We start with an antibody Fv that sits across a patch of loops, strands and helices on its target, inosine-5'-monophosphate dehydrogenase related protein V from Thermoprotei. All the structures and binding effects here are computed, not measured.

Here is the target: MDIKRKEYSVKDLMSFNVVTVDPNTSLDEAVRIMLENNIGSVVVVNEKGVLIGILTEKDLITKVIKGKLDLKDLKVKDIMSAPVVYVEPDTPLYEAVALMQSKKIGHLPVVKNGRVVGIIATGDIISIAPEYLELLRIKKKR

And here is the starting design: VH: QVQLVQSGAEVKKPGSSVKVSCKASGGTFSSDTVHWVRQAPGQGLEWIGRIVSDSGFTNYNQKFKGRATITADKSTSTAYMELSSLRSEDTAVYYCARLDYNYGLAIIYWGQGTLVTVSS VL: QIQLTQSPSSLSASVGDRVTITCSASSSNNQFYWYQQKPGKAPKAWIYYISRLVSGVPSRFSGSGSGTDYTLTISSLQPEDFATYYCQQLYGRTVTFGGGTKVEIK

Numbering runs sequentially along each chain, not by an antibody scheme. H: and L: mark the heavy and light chains, and unprefixed residues belong to the target.

In the heavy chain, CDR-H2 lies against Tyr8, Lys11 and Asp12, while CDR-H3 reaches Pro89, Lys112 and Asn113. CDR-L1 and CDR-L3 follow the stretch from Leu13 to Thr20, and CDR-L2 sits near Lys48 and Arg115. We compare each mutant with the working design, meaning the best one so far.

The first mutant, H:p.Leu105Phe/L:p.Leu90Ala, comes out far behind in the prediction. Both leucines rest against Phe16, one from CDR-H3 and one from CDR-L3, and H:Leu105 also touches Val117. The mutant cannot be placed reliably on the target. Crowding on one side of Phe16 and a gap on the other are plausible, but we cannot separate the effects. Both leucines stay.

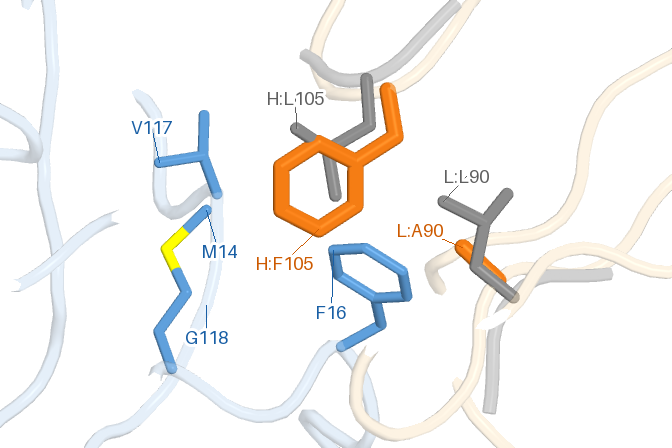
H:p.Leu105Phe/L:p.Leu90Ala is laid onto the earlier pose, with old side chains gray, new ones orange, and target residues including Phe16 and Val117 blue. Here and below, any dashes link polar atoms that lie close in one sampled model; only those that persist from model to model count as bonds in the text.

Next, L:p.Gln31Asn/L:p.Thr94Ser is strongly favored by the calculation and becomes the working design. In CDR-L1, L:Gln31 hydrogen-bonds to the Val117 backbone, whereas the shorter asparagine reaches the Phe16 backbone as well. Nearby, L:Asn29 gains bonds to the backbone of Phe16 and Val18 and settles against Asn17. Position L:94, in CDR-L3, only grazes Phe16 either way. A better-seated CDR-L1 is the likely explanation, although neither replacement is tested alone.

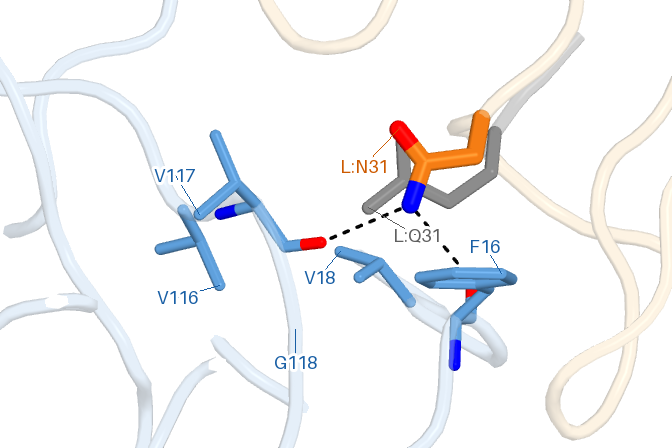
L:p.Gln31Asn is shown with the target's Phe16, Val18 and Val117.

H:p.Asp32Tyr, in CDR-H1, is predicted to be harmless, but offers no gain and is set aside. The aspartate forms a salt bridge with Lys11, which the tyrosine hardly reaches. New contacts, including a hydrogen bond from H:Ser31 to that lysine, may make up the difference.

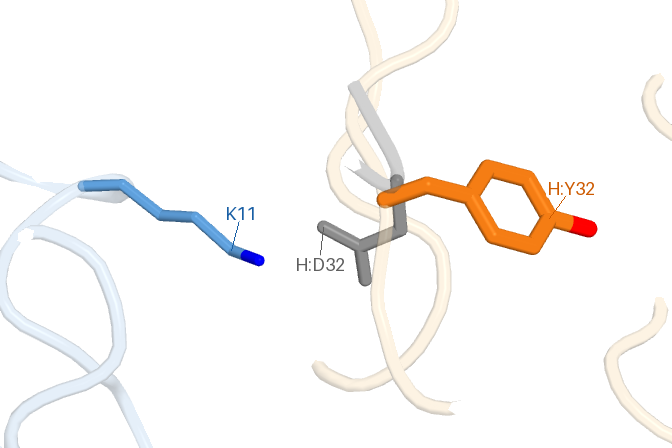
H:p.Asp32Tyr appears beside the target's Lys11.

Over in CDR-L2, L:p.Arg52Lys comes out level in the prediction. The arginine bonds to the backbone of Glu47 and Lys48 and leans on Lys48, close to the like-charged Arg115. Lysine gives up those contacts and only brushes Arg115, which suggests that they contribute little overall. The working design is unchanged.

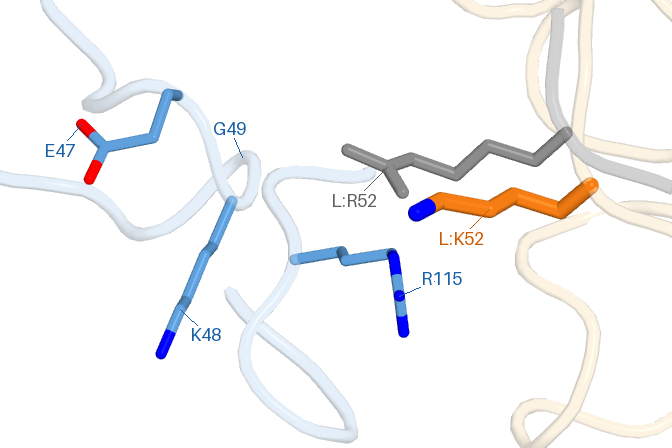
L:p.Arg52Lys is shown with the target's Glu47, Lys48 and Arg115.

The calculation neither favors nor disfavors L:p.Arg52Asp/L:p.Gly92Tyr. Aspartate turns the like-charge pairing with Arg115 into a salt bridge. In CDR-L3, tyrosine keeps glycine's backbone bonds to Phe16 and Asn17, rests on Ser15 and hydrogen-bonds to Asp124. Meanwhile, L:Arg93 trades its salt bridge with Asp124 for a bond to that residue's backbone. Gains and losses may cancel, and neither replacement is kept.

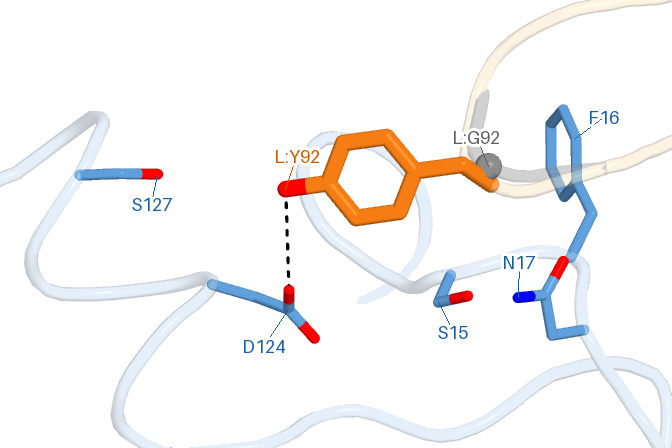
L:p.Gly92Tyr appears among the target's Ser15, Phe16, Asn17 and Asp124.

Now take H:p.Val52Arg in CDR-H2, which is predicted to be very harmful and is dropped. Valine nestles against Lys11 and Asp12, but with arginine we get no dependable picture of the complex. You might expect it to pair with Asp12. Perhaps it is too long for the space, or its charge sits badly beside Lys11.

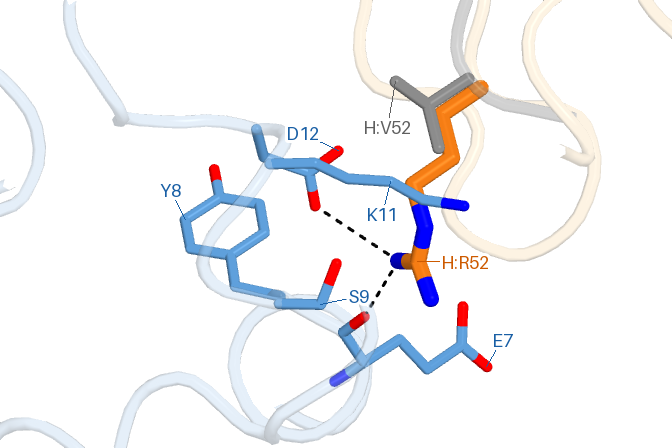
H:p.Val52Arg is shown with the target's Ser9, Lys11 and Asp12.

L:p.Asn31Trp/L:p.Gly92Phe is heavily disfavored by the calculation and is also dropped. Both original residues bond to the Phe16 backbone, and the mutant's placement is too uncertain to read. Since tyrosine is tolerated at L:92 in an earlier pair, suspicion falls on the tryptophan, which puts a bulky ring where a small amide meets the target's backbone. That remains an inference.

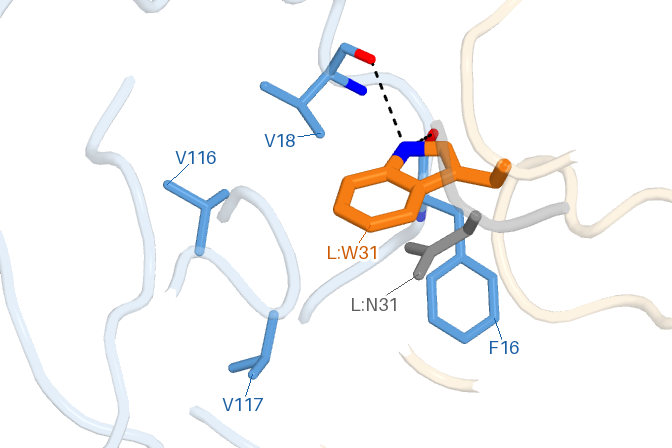
L:p.Asn31Trp appears with the target's Phe16, Val18 and Val117.

With H:p.Asn102Asp/L:p.Arg52Asn, the prediction hardly moves, so the working design stands. In CDR-H3, aspartate hydrogen-bonds to Asn113 just as asparagine does, plausibly because both offer an accepting oxygen. L:Asn52 lets go of Glu47 and Lys48 and only skims Arg115, again at no apparent cost.

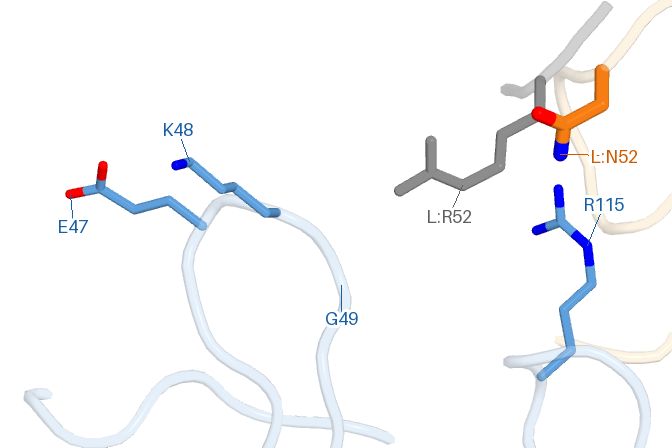
L:p.Arg52Asn is shown near the target's Glu47, Lys48 and Arg115.

Back in CDR-H2, H:p.Arg50Gln/H:p.Asn59Gln falls far behind in the prediction and is not kept. H:Arg50 bonds to the backbone of Lys11 and Asp12, while the shorter, neutral glutamine merely grazes Phe16. Position H:59 loses only a faint contact with Asp12. Losing arginine's reach or charge seems the likelier cause, but this pair cannot establish that, or tell us whether those particular bonds matter.

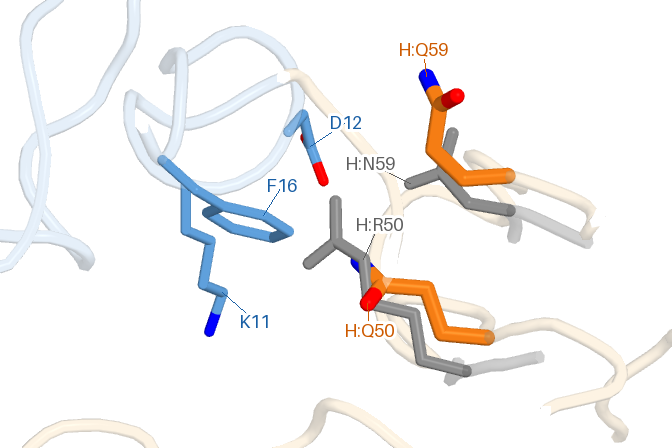
H:p.Arg50Gln/H:p.Asn59Gln appears with the target's Lys11, Asp12 and Phe16.

H:p.Asn102Gly is predicted to be harmless, with no advantage to carry forward. Removing this CDR-H3 side chain removes its hydrogen bond to Asn113 and leaves only a glancing contact. Apparently that bond carries little weight.

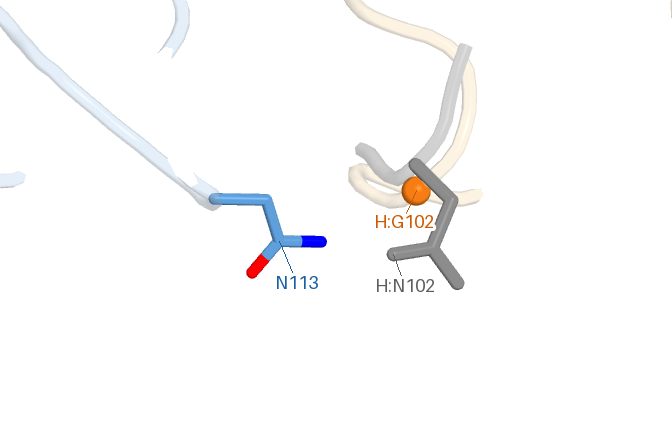
H:p.Asn102Gly is shown beside the target's Asn113.

In CDR-L3, L:p.Tyr91Trp comes out about even in the prediction. Tyrosine lies against Asn17, and the larger ring extends that contact to Val19 and Asn37. Covering more surface brings no computed benefit here, so tyrosine stays.

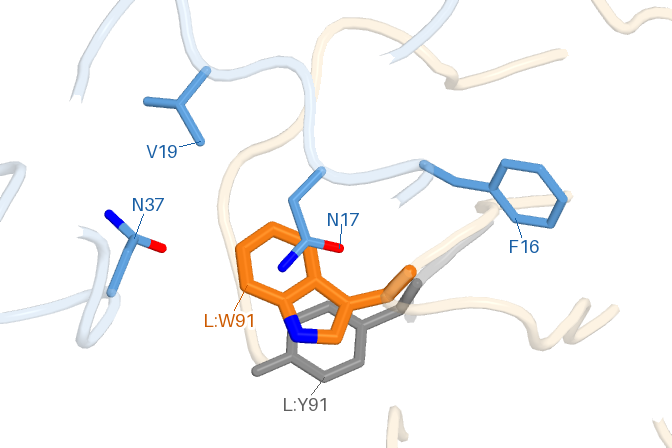
L:p.Tyr91Trp appears with the target's Asn17, Val19 and Asn37.

At the same position, the calculation is indifferent to L:p.Tyr91Ser, and again tyrosine stays. Serine exchanges the ring's packing for a hydrogen bond to Asn17. With large and small side chains faring alike, this position seems permissive.

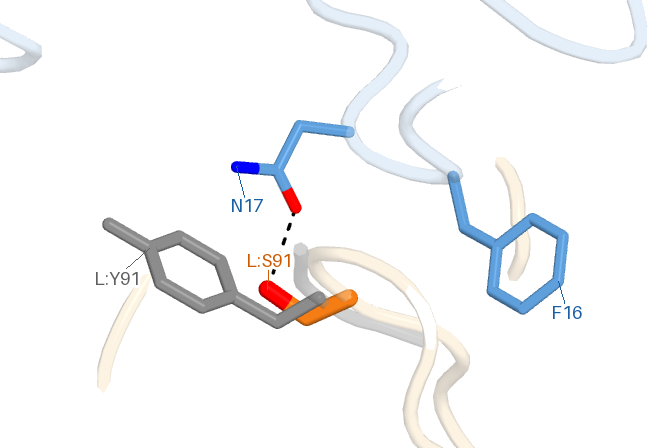
L:p.Tyr91Ser is shown with the target's Phe16 and Asn17.

L:p.Asn29Asp/L:p.Asn31Phe is predicted to be severely harmful and is discarded. Between them, these CDR-L1 asparagines bond to the backbone of Phe16, Val18 and Val117. We have no trustworthy structure for the mutant, but neither new side chain can ordinarily donate a hydrogen bond to a backbone carbonyl. Either replacement, or both, could be responsible.

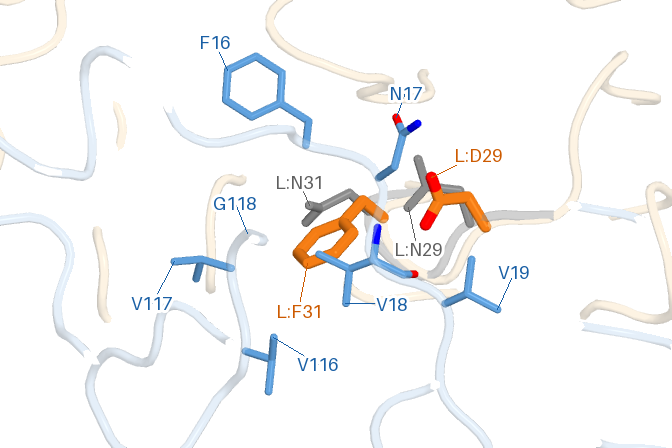
L:p.Asn29Asp/L:p.Asn31Phe is laid onto the earlier pose beside the target's Phe16, Asn17, Val18 and Val117.

H:p.Val52Asn comes out ahead in the prediction and becomes the working design. Where valine simply touches Lys11 and Asp12, asparagine hydrogen-bonds to Ser9 and Asp12 while staying snug against Asp12. Given the result with arginine, this site seems to suit a compact, neutral, polar group. Elsewhere, H:Ser55 gains contact with Tyr8, and L:Arg93 with Leu13. Notice that H:Arg50 loses its bonds to the target's backbone and now rests on Phe16, so those bonds alone probably do not explain the earlier glutamine pair.

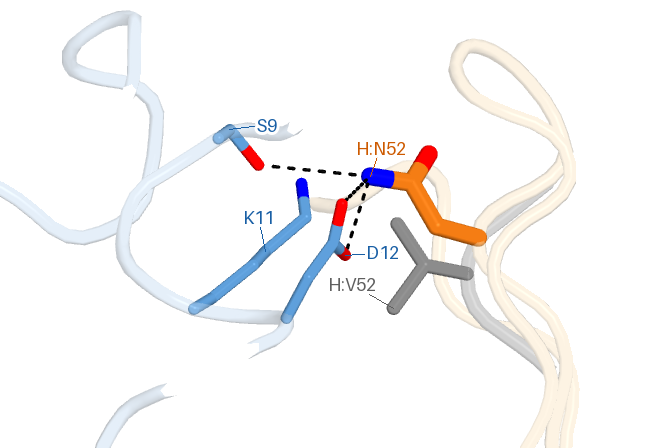
H:p.Val52Asn is shown with the target's Ser9, Lys11 and Asp12.

The calculation strongly disfavors L:p.Leu90Ile, so leucine stays. Both isomers pack against Phe16, and the contacts do not explain so large a drop. Branching closer to the backbone might disturb CDR-L3, where L:Arg93 shifts its packing from Leu13 to Phe16, but that is conjecture.

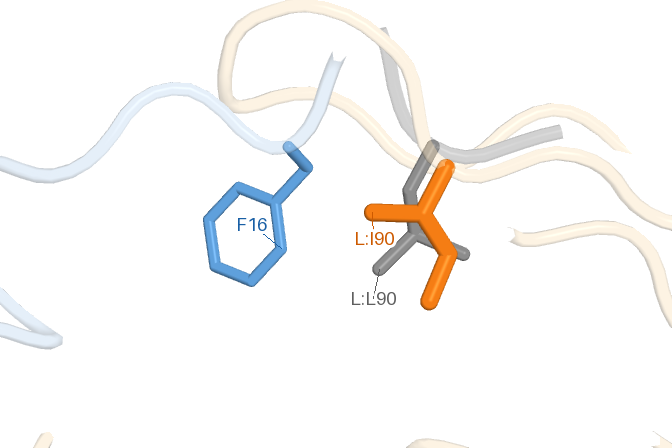
L:p.Leu90Ile appears beside the target's Phe16.

L:p.Arg52Ser is predicted to make no real difference and is not adopted. In the current working design, the arginine lies against Arg115 despite their shared charge. Serine scarcely reaches it, in keeping with a position that seems to contribute little.

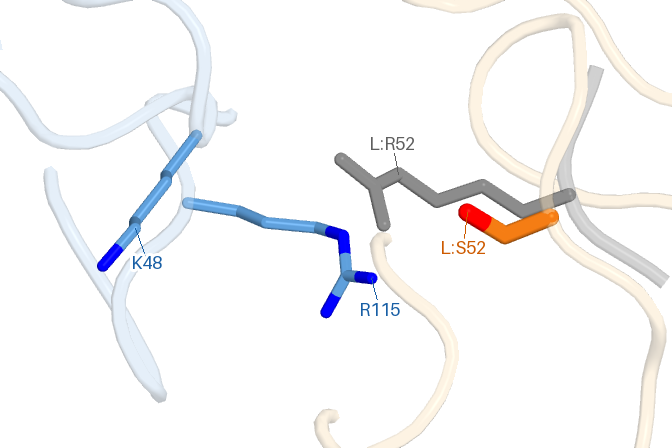
L:p.Arg52Ser is shown with the target's Lys48 and Arg115.

The best design of the series therefore carries H:p.Val52Asn/L:p.Gln31Asn/L:p.Thr94Ser. It comes out far ahead of the start in the prediction, with a confidently modelled interface.

Here is its sequence: VH: QVQLVQSGAEVKKPGSSVKVSCKASGGTFSSDTVHWVRQAPGQGLEWIGRINSDSGFTNYNQKFKGRATITADKSTSTAYMELSSLRSEDTAVYYCARLDYNYGLAIIYWGQGTLVTVSS VL: QIQLTQSPSSLSASVGDRVTITCSASSSNNNFYWYQQKPGKAPKAWIYYISRLVSGVPSRFSGSGSGTDYTLTISSLQPEDFATYYCQQLYGRSVTFGGGTKVEIK

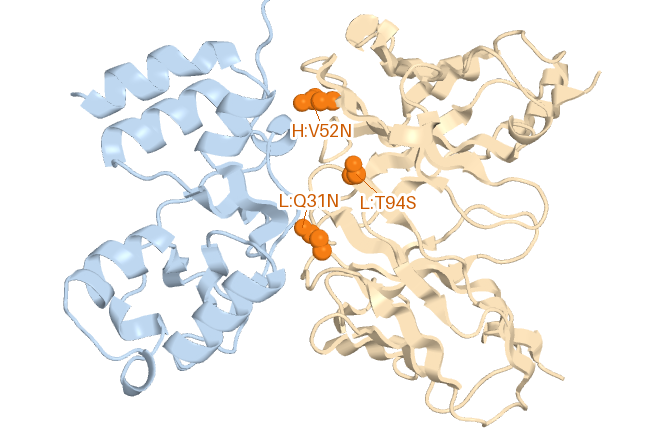
The whole final complex has the target in pale blue and the binder in pale orange, with side chains that differ from the start as orange spheres.

So what does this target want from a binder? The predictions favor short amides at L:29 and L:31, bonding to the backbone of Phe16, Val18 and Val117, and another at H:52, facing Ser9 and Asp12. Around Phe16, they favor keeping L:Leu90, H:Leu105 and H:Arg50. Of these positions, only H:52 and L:90 are tested singly, so the others are less certain.

The predictions leave more freedom at H:32, H:102, L:52 and L:91, where contacts come and go with little effect. They argue against arginine at H:52, against even the modest switch to isoleucine at L:90, and probably against aromatic rings at L:31. Above all, they favor closely fitted packing around Phe16, flanked by compact polar side chains that can reach their hydrogen-bond partners.